Mutating a minibinder against thioredoxin-dependent peroxiredoxin

The target is thioredoxin-dependent peroxiredoxin.

Target sequence: MRMLETGAQAPDFTLSDQDGNDVSLTALTGAGKTVVVYFYPKADTPGCTTQACSVRDHAEEYAAANAVVLGVSPDPVAKVKKFHAKHDMNFTLLADEDHAVSEQFGVWAEKSMYGKTYMGNLRATFIIAPTGEITHVFPKVSPKTHDDVVLTALGGTALDG

Starting binder: DMSIEELADELIQLMIAGDDYAKAQRVFQRLVRKARREGKRDLLEELARFIENEDFYFEVDDQ

The predicted pose of the binder on its target:
Amino acid sequence: MRMLETGAQAPDFTLSDQDGNDVSLTALTGAGKTVVVYFYPKADTPGCTTQACSVRDHAEEYAAANAVVLGVSPDPVAKVKKFHAKHDMNFTLLADEDHAVSEQFGVWAEKSMYGKTYMGNLRATFIIAPTGEITHVFPKVSPKTHDDVVLTALGGTALDG
Amino acid sequence: DMSIEELADELIQLMIAGDDYAKAQRVFQRLVRKARREGKRDLLEELARFIENEDFYFEVDDQ
């Protein structure tokens, strides 16, 4: 599956959040929100923790941009809940346990090490306008620079008028 | 003592299962140390990319 590109309509999805509640992409965009969907490989690993804690710590900037951040991993809800609670996250983490949404976005990829292969999420981020259009794709994002890159794009996108 | 292949296989299985990342991190570090001892330079380069892609860390070697 190829990664989705700017200009495409984001595929709709509904996933369970850390509390087992359903979160719908089109419900958020229909409410006029810009949605930042970031995919990460595994809950509670050091880099995924760095990335998520940084999002948490930039909550005011995302709110000022009228943006909702959704973090998506192939972890089951129970692991996402534990990760969310452990670090006092203040934004939504979603469980894509069967990796179906990651496949729709083209971020469920074959990886290899020492001739052995496995599947997993690429660390990619998508910005989705209230129209449902993907306005930015960051196909490989470093945990340390993720918020700088995304918030810069949100500032520019917010003035695209 | 586990071979490089056995350590790599265990690491991949732990990544797939996704339920004991502390163990996966420890297996990763053992794999790096063993790859160094056996002079597996191509594998060491792969493992460095693995750190960037999969959120592992390598214990600081004092240099």

Every structure and effect described here comes from computer prediction, and none from measurement.

Trial 1. The binder takes E5W and A8W in helix 1 and D55Y in the loop after helix 3. The starting design, our first reference, has no reliable placement on the target, so the old residues have no known partners. The variant ranks lower. It is also unplaced, leaving no contacts to explain why.

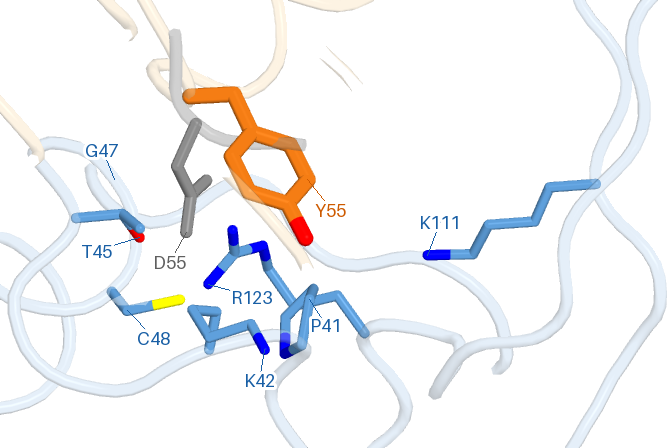
D55Y near target K42, T45, G47 and R123, with the old side chain gray, the new one orange and target residues blue. These views use one predicted model apiece and draw its polar contacts as dashes; the text follows the consensus of the predictions, so the two can differ.

Trial 2. D55G, F56W and Y57W rewrite that loop in the unplaced design. They are expected to enhance affinity, and this becomes the reference. G55 forms a backbone-to-backbone hydrogen bond with target G47, W56 rests on target T45, and W57 covers target P46, G47, T50, P143 and K144. Glycine probably lets the chain approach closely while the tryptophans supply broad nonpolar faces.

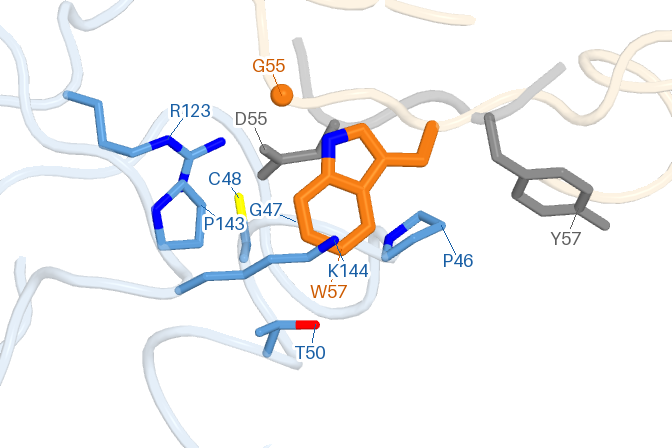
D55G and Y57W with target P46, G47, T50, P143 and K144.

Trial 3. I12M and I16E alter helix 1. I12 sits against target M113, K116 and Y118, while I16 touches Y118 and hydrogen bonds through its backbone to target K42. The pair ranks lower, and the binder has no dependable placement. The contacts cannot say which mutation is responsible.

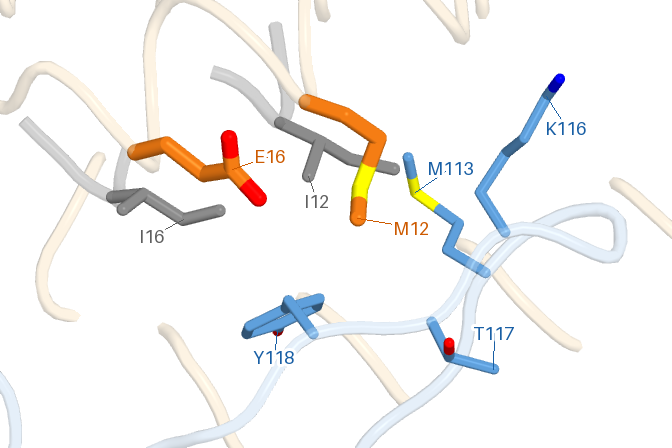
I12M and I16E with target M113, K116, T117 and Y118.

Trial 4. E5D shortens a helix 1 residue salt-bridged to target K116, and N53E replaces a helix 3 residue hydrogen bonded to target K140. Ranking higher, this design becomes the reference. D5 keeps its salt bridge, and E53 lies against K140 and forms another. The added charge pairing is a plausible cause, though neither mutation is tested alone.

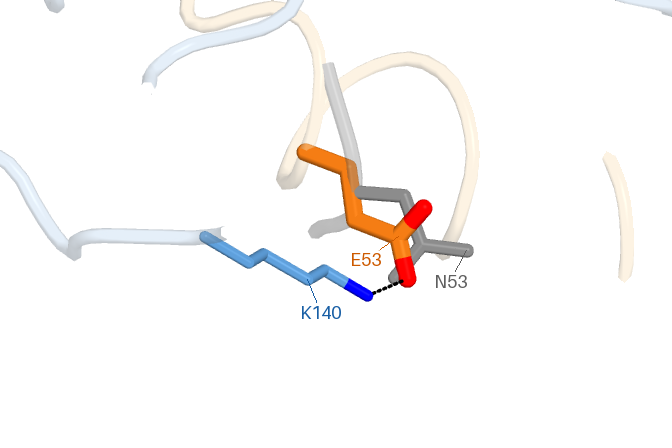
N53E beside target K140.

Trial 5. A8G, Y21W and E54D touch all three helices. A8 meets target Y114 and K116, and Y21 meets target P46. E54 salt-bridges target K111, hydrogen bonds to target Y118 and reaches target R123 through its backbone. The set is expected to reduce affinity sharply. No convincing complex remains, perhaps because glycine loosens helix 1 or aspartate is too short for the E54 network.

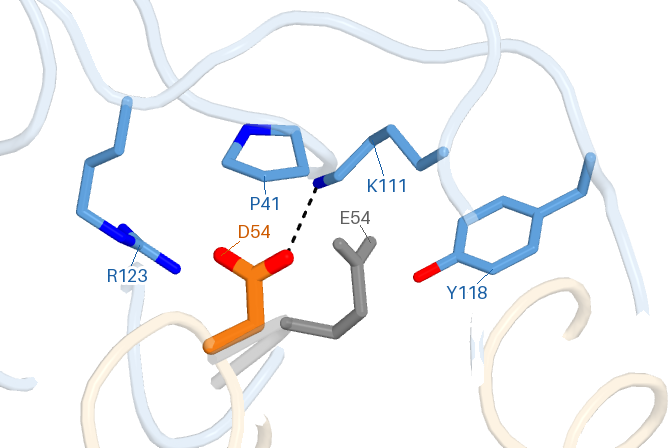
E54D among target P41, K111, Y118 and R123.

Trial 6. Next come I4F, D9Q and E54W. In helix 1, I4 leans on target Y114 and D9 salt-bridges target K116, while E54 pairs with target K111. The result ranks lower. F4 and Q9 stay by their partners, and W54 contacts target P41, K42 and Y118. However, the salt bridges from 9 and 54 disappear, as does the one from binder E53, and the new packing apparently cannot compensate.

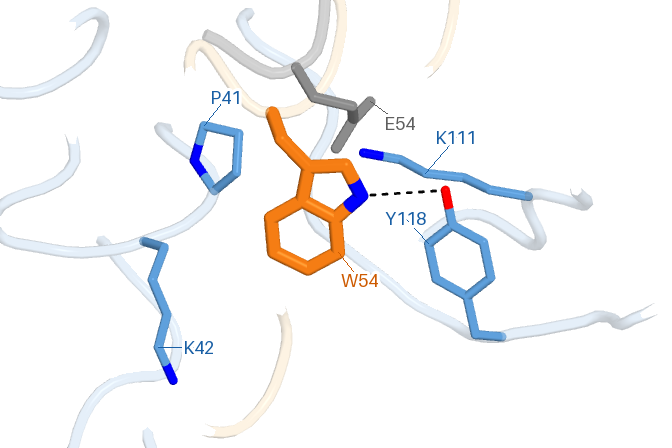
E54W with target P41, K42, K111 and Y118.

Trial 7. D5E, G55D and W56F change the binder's salt bridge to target K116, its backbone link to target G47 and its ring against target K42 and T45. Together they are expected to reduce affinity. D55 gains a salt bridge to target R123 but loses the G47 hydrogen bond. F56 finds no lasting partner, and E5 and E53 lose their salt bridges. One new charge pair seems a poor trade for all that.

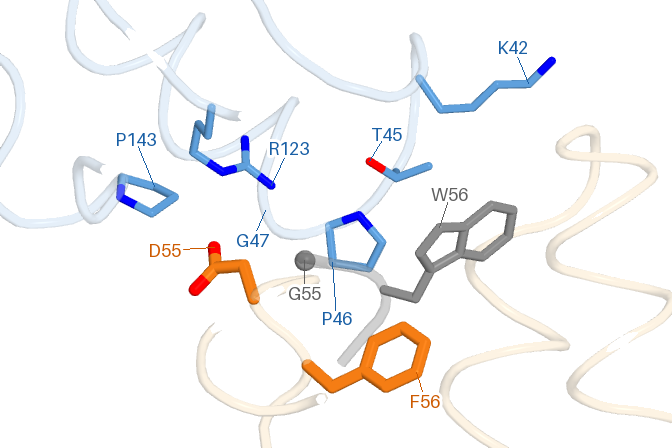
G55D and W56F near target K42, T45, G47, R123 and P143.

Trial 8. I4L, F50I and E54A are combined. I4 touches target Y114, F50 in helix 3 lies against target M113 and Y118, and E54 bonds to target K111, Y118 and R123. This variant ranks below the reference. L4 keeps its contact, but I50 reaches only M113 and A54 retains only the backbone bond to R123. Leaving Y118 and K111 without these partners probably accounts for the drop.

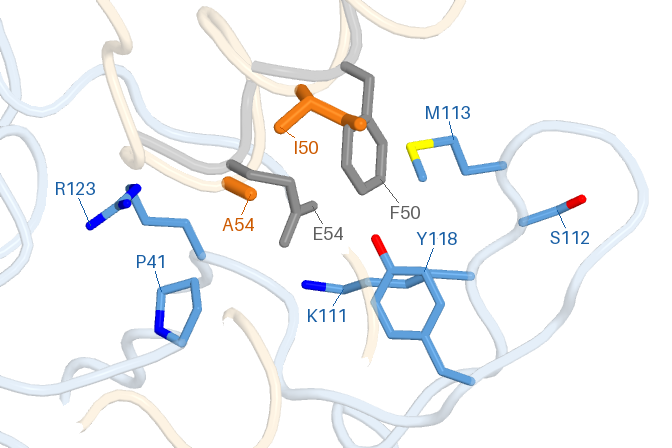
E54A and F50I with target K111, M113, Y118 and R123.

Trial 9. D5E, F50L and E54A revisit the binder's contacts with target K116, M113, Y118 and K111. They are expected to reduce affinity greatly, and the binder cannot be placed with confidence. Losing both the ring and the acid on helix 3 may again matter, but the contacts do not explain why the fall is steeper than in trial 8.

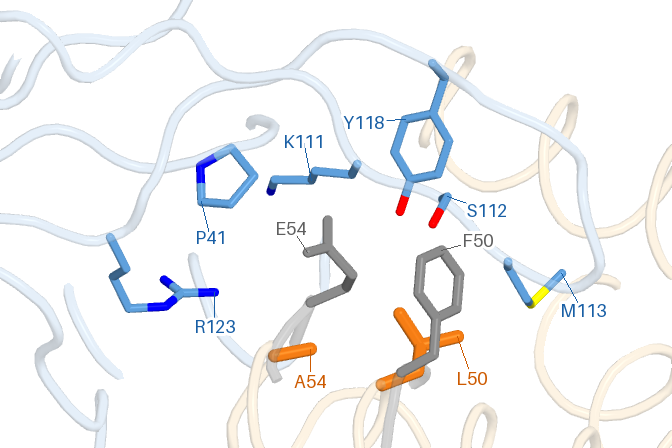
E54A and F50L near target K111, M113, Y118 and R123.

Trial 10. F50L is paired with G18K, in the loop after helix 1. G18 only grazes target K42 and K79, whereas F50 sits against target M113 and Y118. The design ranks lower. K18 adds little contact, L50 misses Y118, and binder E54 loses its hydrogen bond to that tyrosine. Leucine seems to lack the ring's reach, though a lysine near target lysines could also hurt.

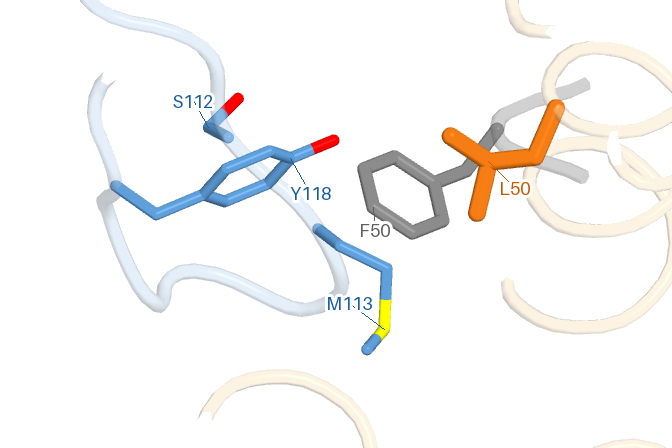
F50L beside target S112, M113 and Y118.

Trial 11. D5E accompanies W56F and W57Y. D5 pairs with target K116, W56 meets target K42 and T45, and W57 spans the target surface from P46 to K144. The prediction is reduced affinity. E5 keeps the salt bridge, but F56 has no persistent contact and Y57 touches only P46. The smaller rings appear unable to cover this surface.

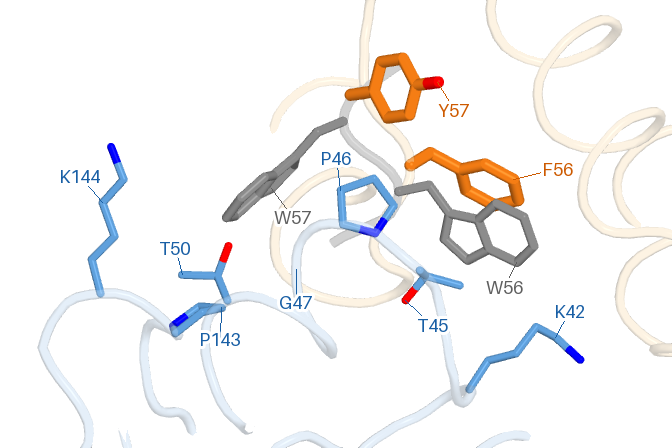
W57Y and W56F with target T45, P46, T50, P143 and K144.

Trial 12. D5E, I12G and F50W alter the binder's link to target K116 and both residues that share target M113 and Y118. The combination ranks far lower, with no trustworthy binding position. Glycine probably leaves a gap and weakens helix 1, and tryptophan may crowd the site.

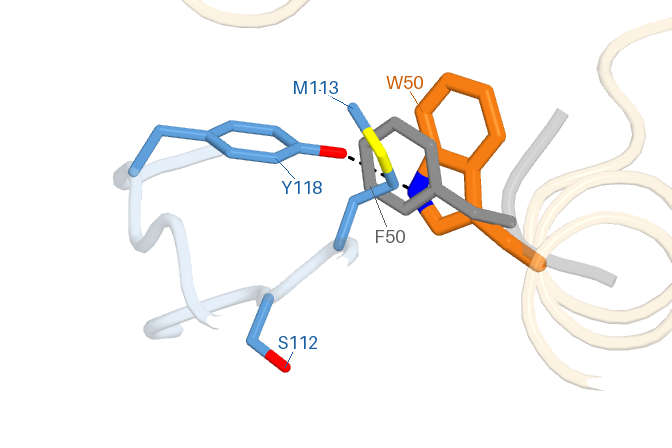
F50W beside target S112, M113 and Y118.

Trial 13. The mutations are L11W, I12D and W56Y. L11 in helix 1 just brushes target M113, I12 lies against M113, K116 and Y118, and W56 meets target K42 and T45. These are expected to reduce affinity substantially, and no clear complex emerges. Placing a charge against the target's methionine and tyrosine is one likely cost.

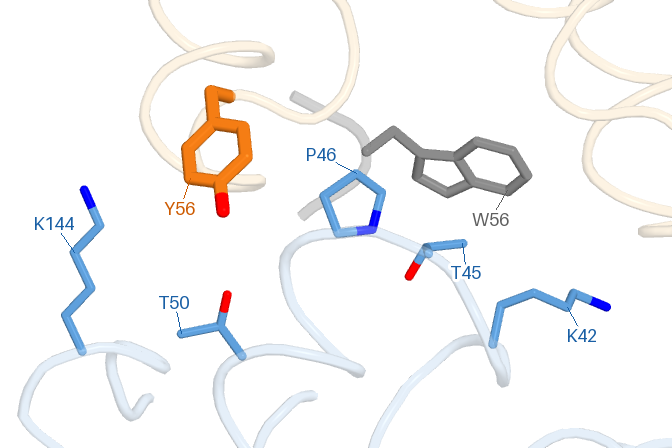
W56Y laid onto the earlier design's pose, near target K42, T45 and P46.

Trial 14. Y21Q, E53Q and E54Q put glutamine in place of the ring on target P46 and the acids paired with target K140 and K111. The variant ranks much lower, and its placement is uncertain. Glutamine has glutamate's length without its charge, which suggests that the salt bridges matter, although the lost tyrosine may contribute.

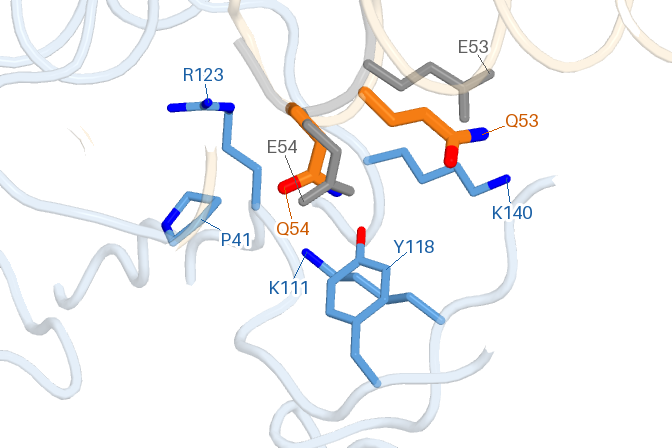
E54Q and E53Q with target K111, Y118, R123 and K140.

Trial 15. D9S joins I12M and I16E. D9 salt-bridges target K116, I12 contacts target M113, K116 and Y118, and I16 contacts target K42 and Y118. The set is expected to enhance affinity greatly and becomes the reference. S9 only skims K116, E16 keeps the old contacts, and M12 extends to target S112 and T117. Binder M15 now meets Y118, and F50 meets target K111. Flexible methionine may fit this strand better, yet the same pair at 12 and 16 ranked lower in trial 3. Any benefit from it seems to depend on D9S, the trial 4 mutations, or both.

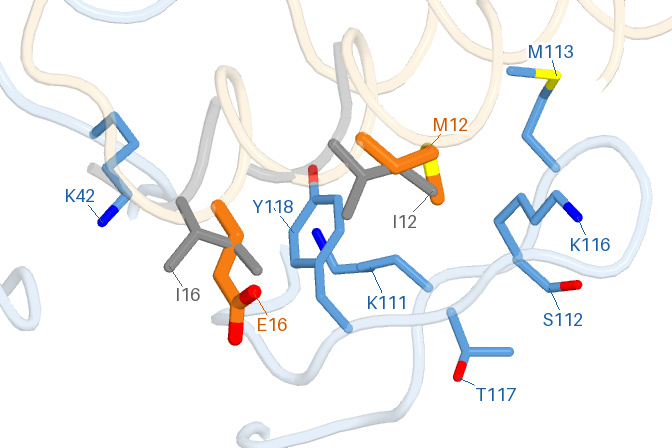
I12M and I16E with target K42, S112, M113, K116, T117 and Y118.

Trial 16. I4D, M15Q and E46R follow. I4 touches target Y114 and M15 touches target Y118. E46, in helix 3, rests on target M113 and hydrogen bonds to the Y114 backbone. The design ranks far below the reference and has no reliable placement. Polar side chains probably suit the tyrosine contacts poorly, and arginine cannot accept a hydrogen bond as glutamate does.

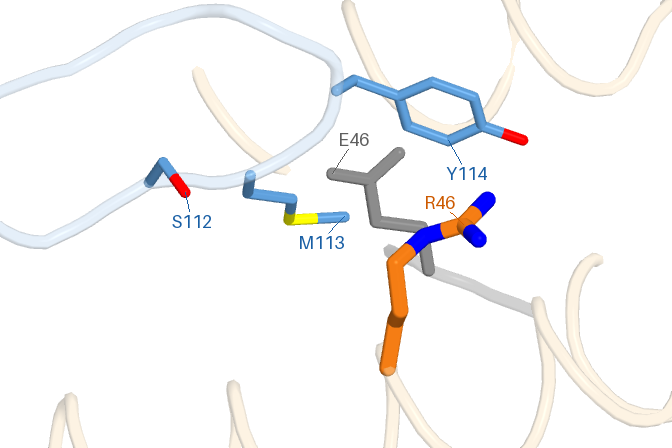
E46R near target S112, M113 and Y114.

Trial 17. F50R, E54D and W57H replace the ring against target K111, S112, M113 and Y118, the acid paired with K111, and the tryptophan over target P46 and P143. They are expected to reduce affinity markedly. The complex is no longer well defined, possibly because arginine brings positive charge near K111 while the other two side chains lose reach.

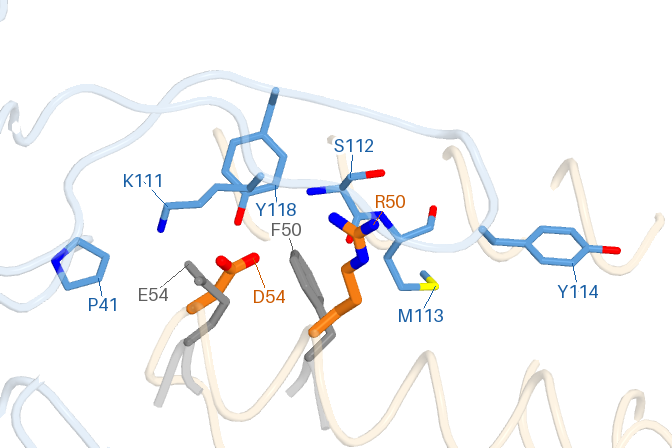
E54D and F50R laid onto the earlier design's pose, near target K111, M113 and Y118.

Trial 18. L43F, L47F and F50P all fall in helix 3. L43 touches target Y114, L47 touches target M113, and F50 lies along the target's K111 to M113 stretch and Y118. The outcome ranks far lower, without a credible placement. Proline likely disrupts the helix as well as removing the ring, and the phenylalanines may add crowding.

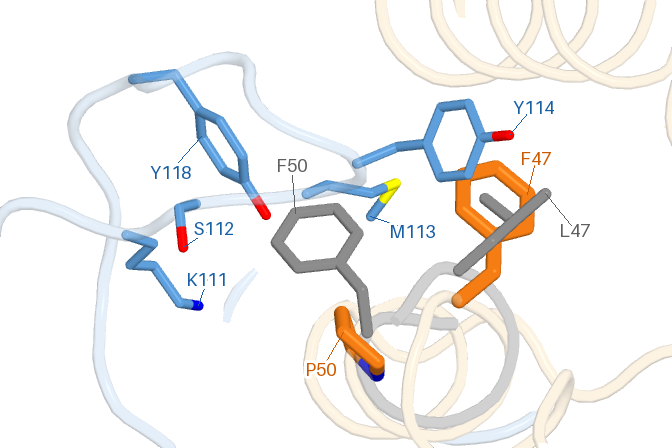
F50P and L47F near target K111, M113, Y114 and Y118.

Trial 19. D42E and L47A sit in helix 3, and E59K in the loop beyond it. Of the old residues, only L47 has a regular partner, target M113. This variant ranks higher and becomes the reference. A47 makes only faint contact with M113, and E42 and K59 have no consistent partners, so the contacts do not explain the gain.

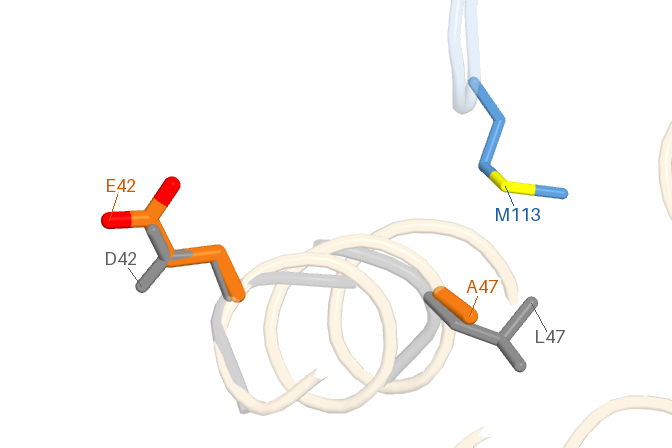
L47A and D42E, with target M113 drawn.

The trial 19 design is the overall best. It carries the mutations from trials 2, 4, 15 and 19, ranks far above the start and has a confidently predicted interface.

Final binder: DMSIDELASELMQLMEAGDDYAKAQRVFQRLVRKARREGKRELLEEAARFIEEEGWWFKVDDQ

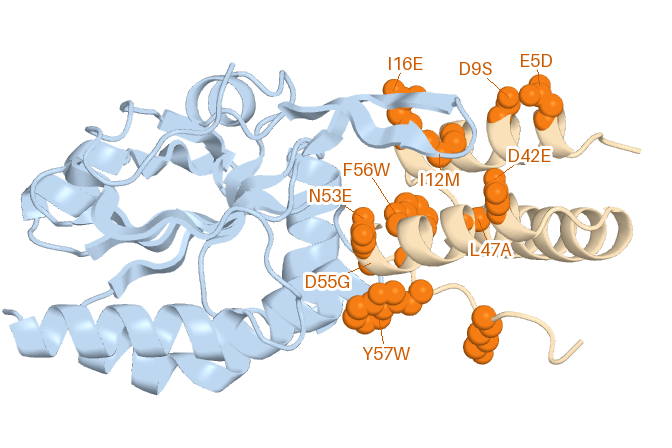
The whole final complex, with the target pale blue, the binder pale orange and side chains that differ from the start as orange spheres.

Because the mutations came in groups, advice on any single position is an inference. The predictions favor nonpolar cover over target M113, Y114 and Y118, supplied by methionine at binder 12, phenylalanine at 50, and I4, A8, M15 and L43 around them. They also favor acids facing the target's lysines: binder D5 with K116, D19 with K79, E53 with K140 and full-length E54 with K111. Binder E46 adds a hydrogen bond to the target's Y114 backbone. Near target T45, P46 and G47, the preferred loop has glycine at 55 for close backbone contact and tryptophans at 56 and 57.

The predictions disfavor smaller rings at binder 56 and 57, replacing F50, shortening or neutralizing E54, and glycine or aspartate at 12. Extra bulk or an extra salt bridge does not earn a higher rank in these trials when established contacts are lost along with it.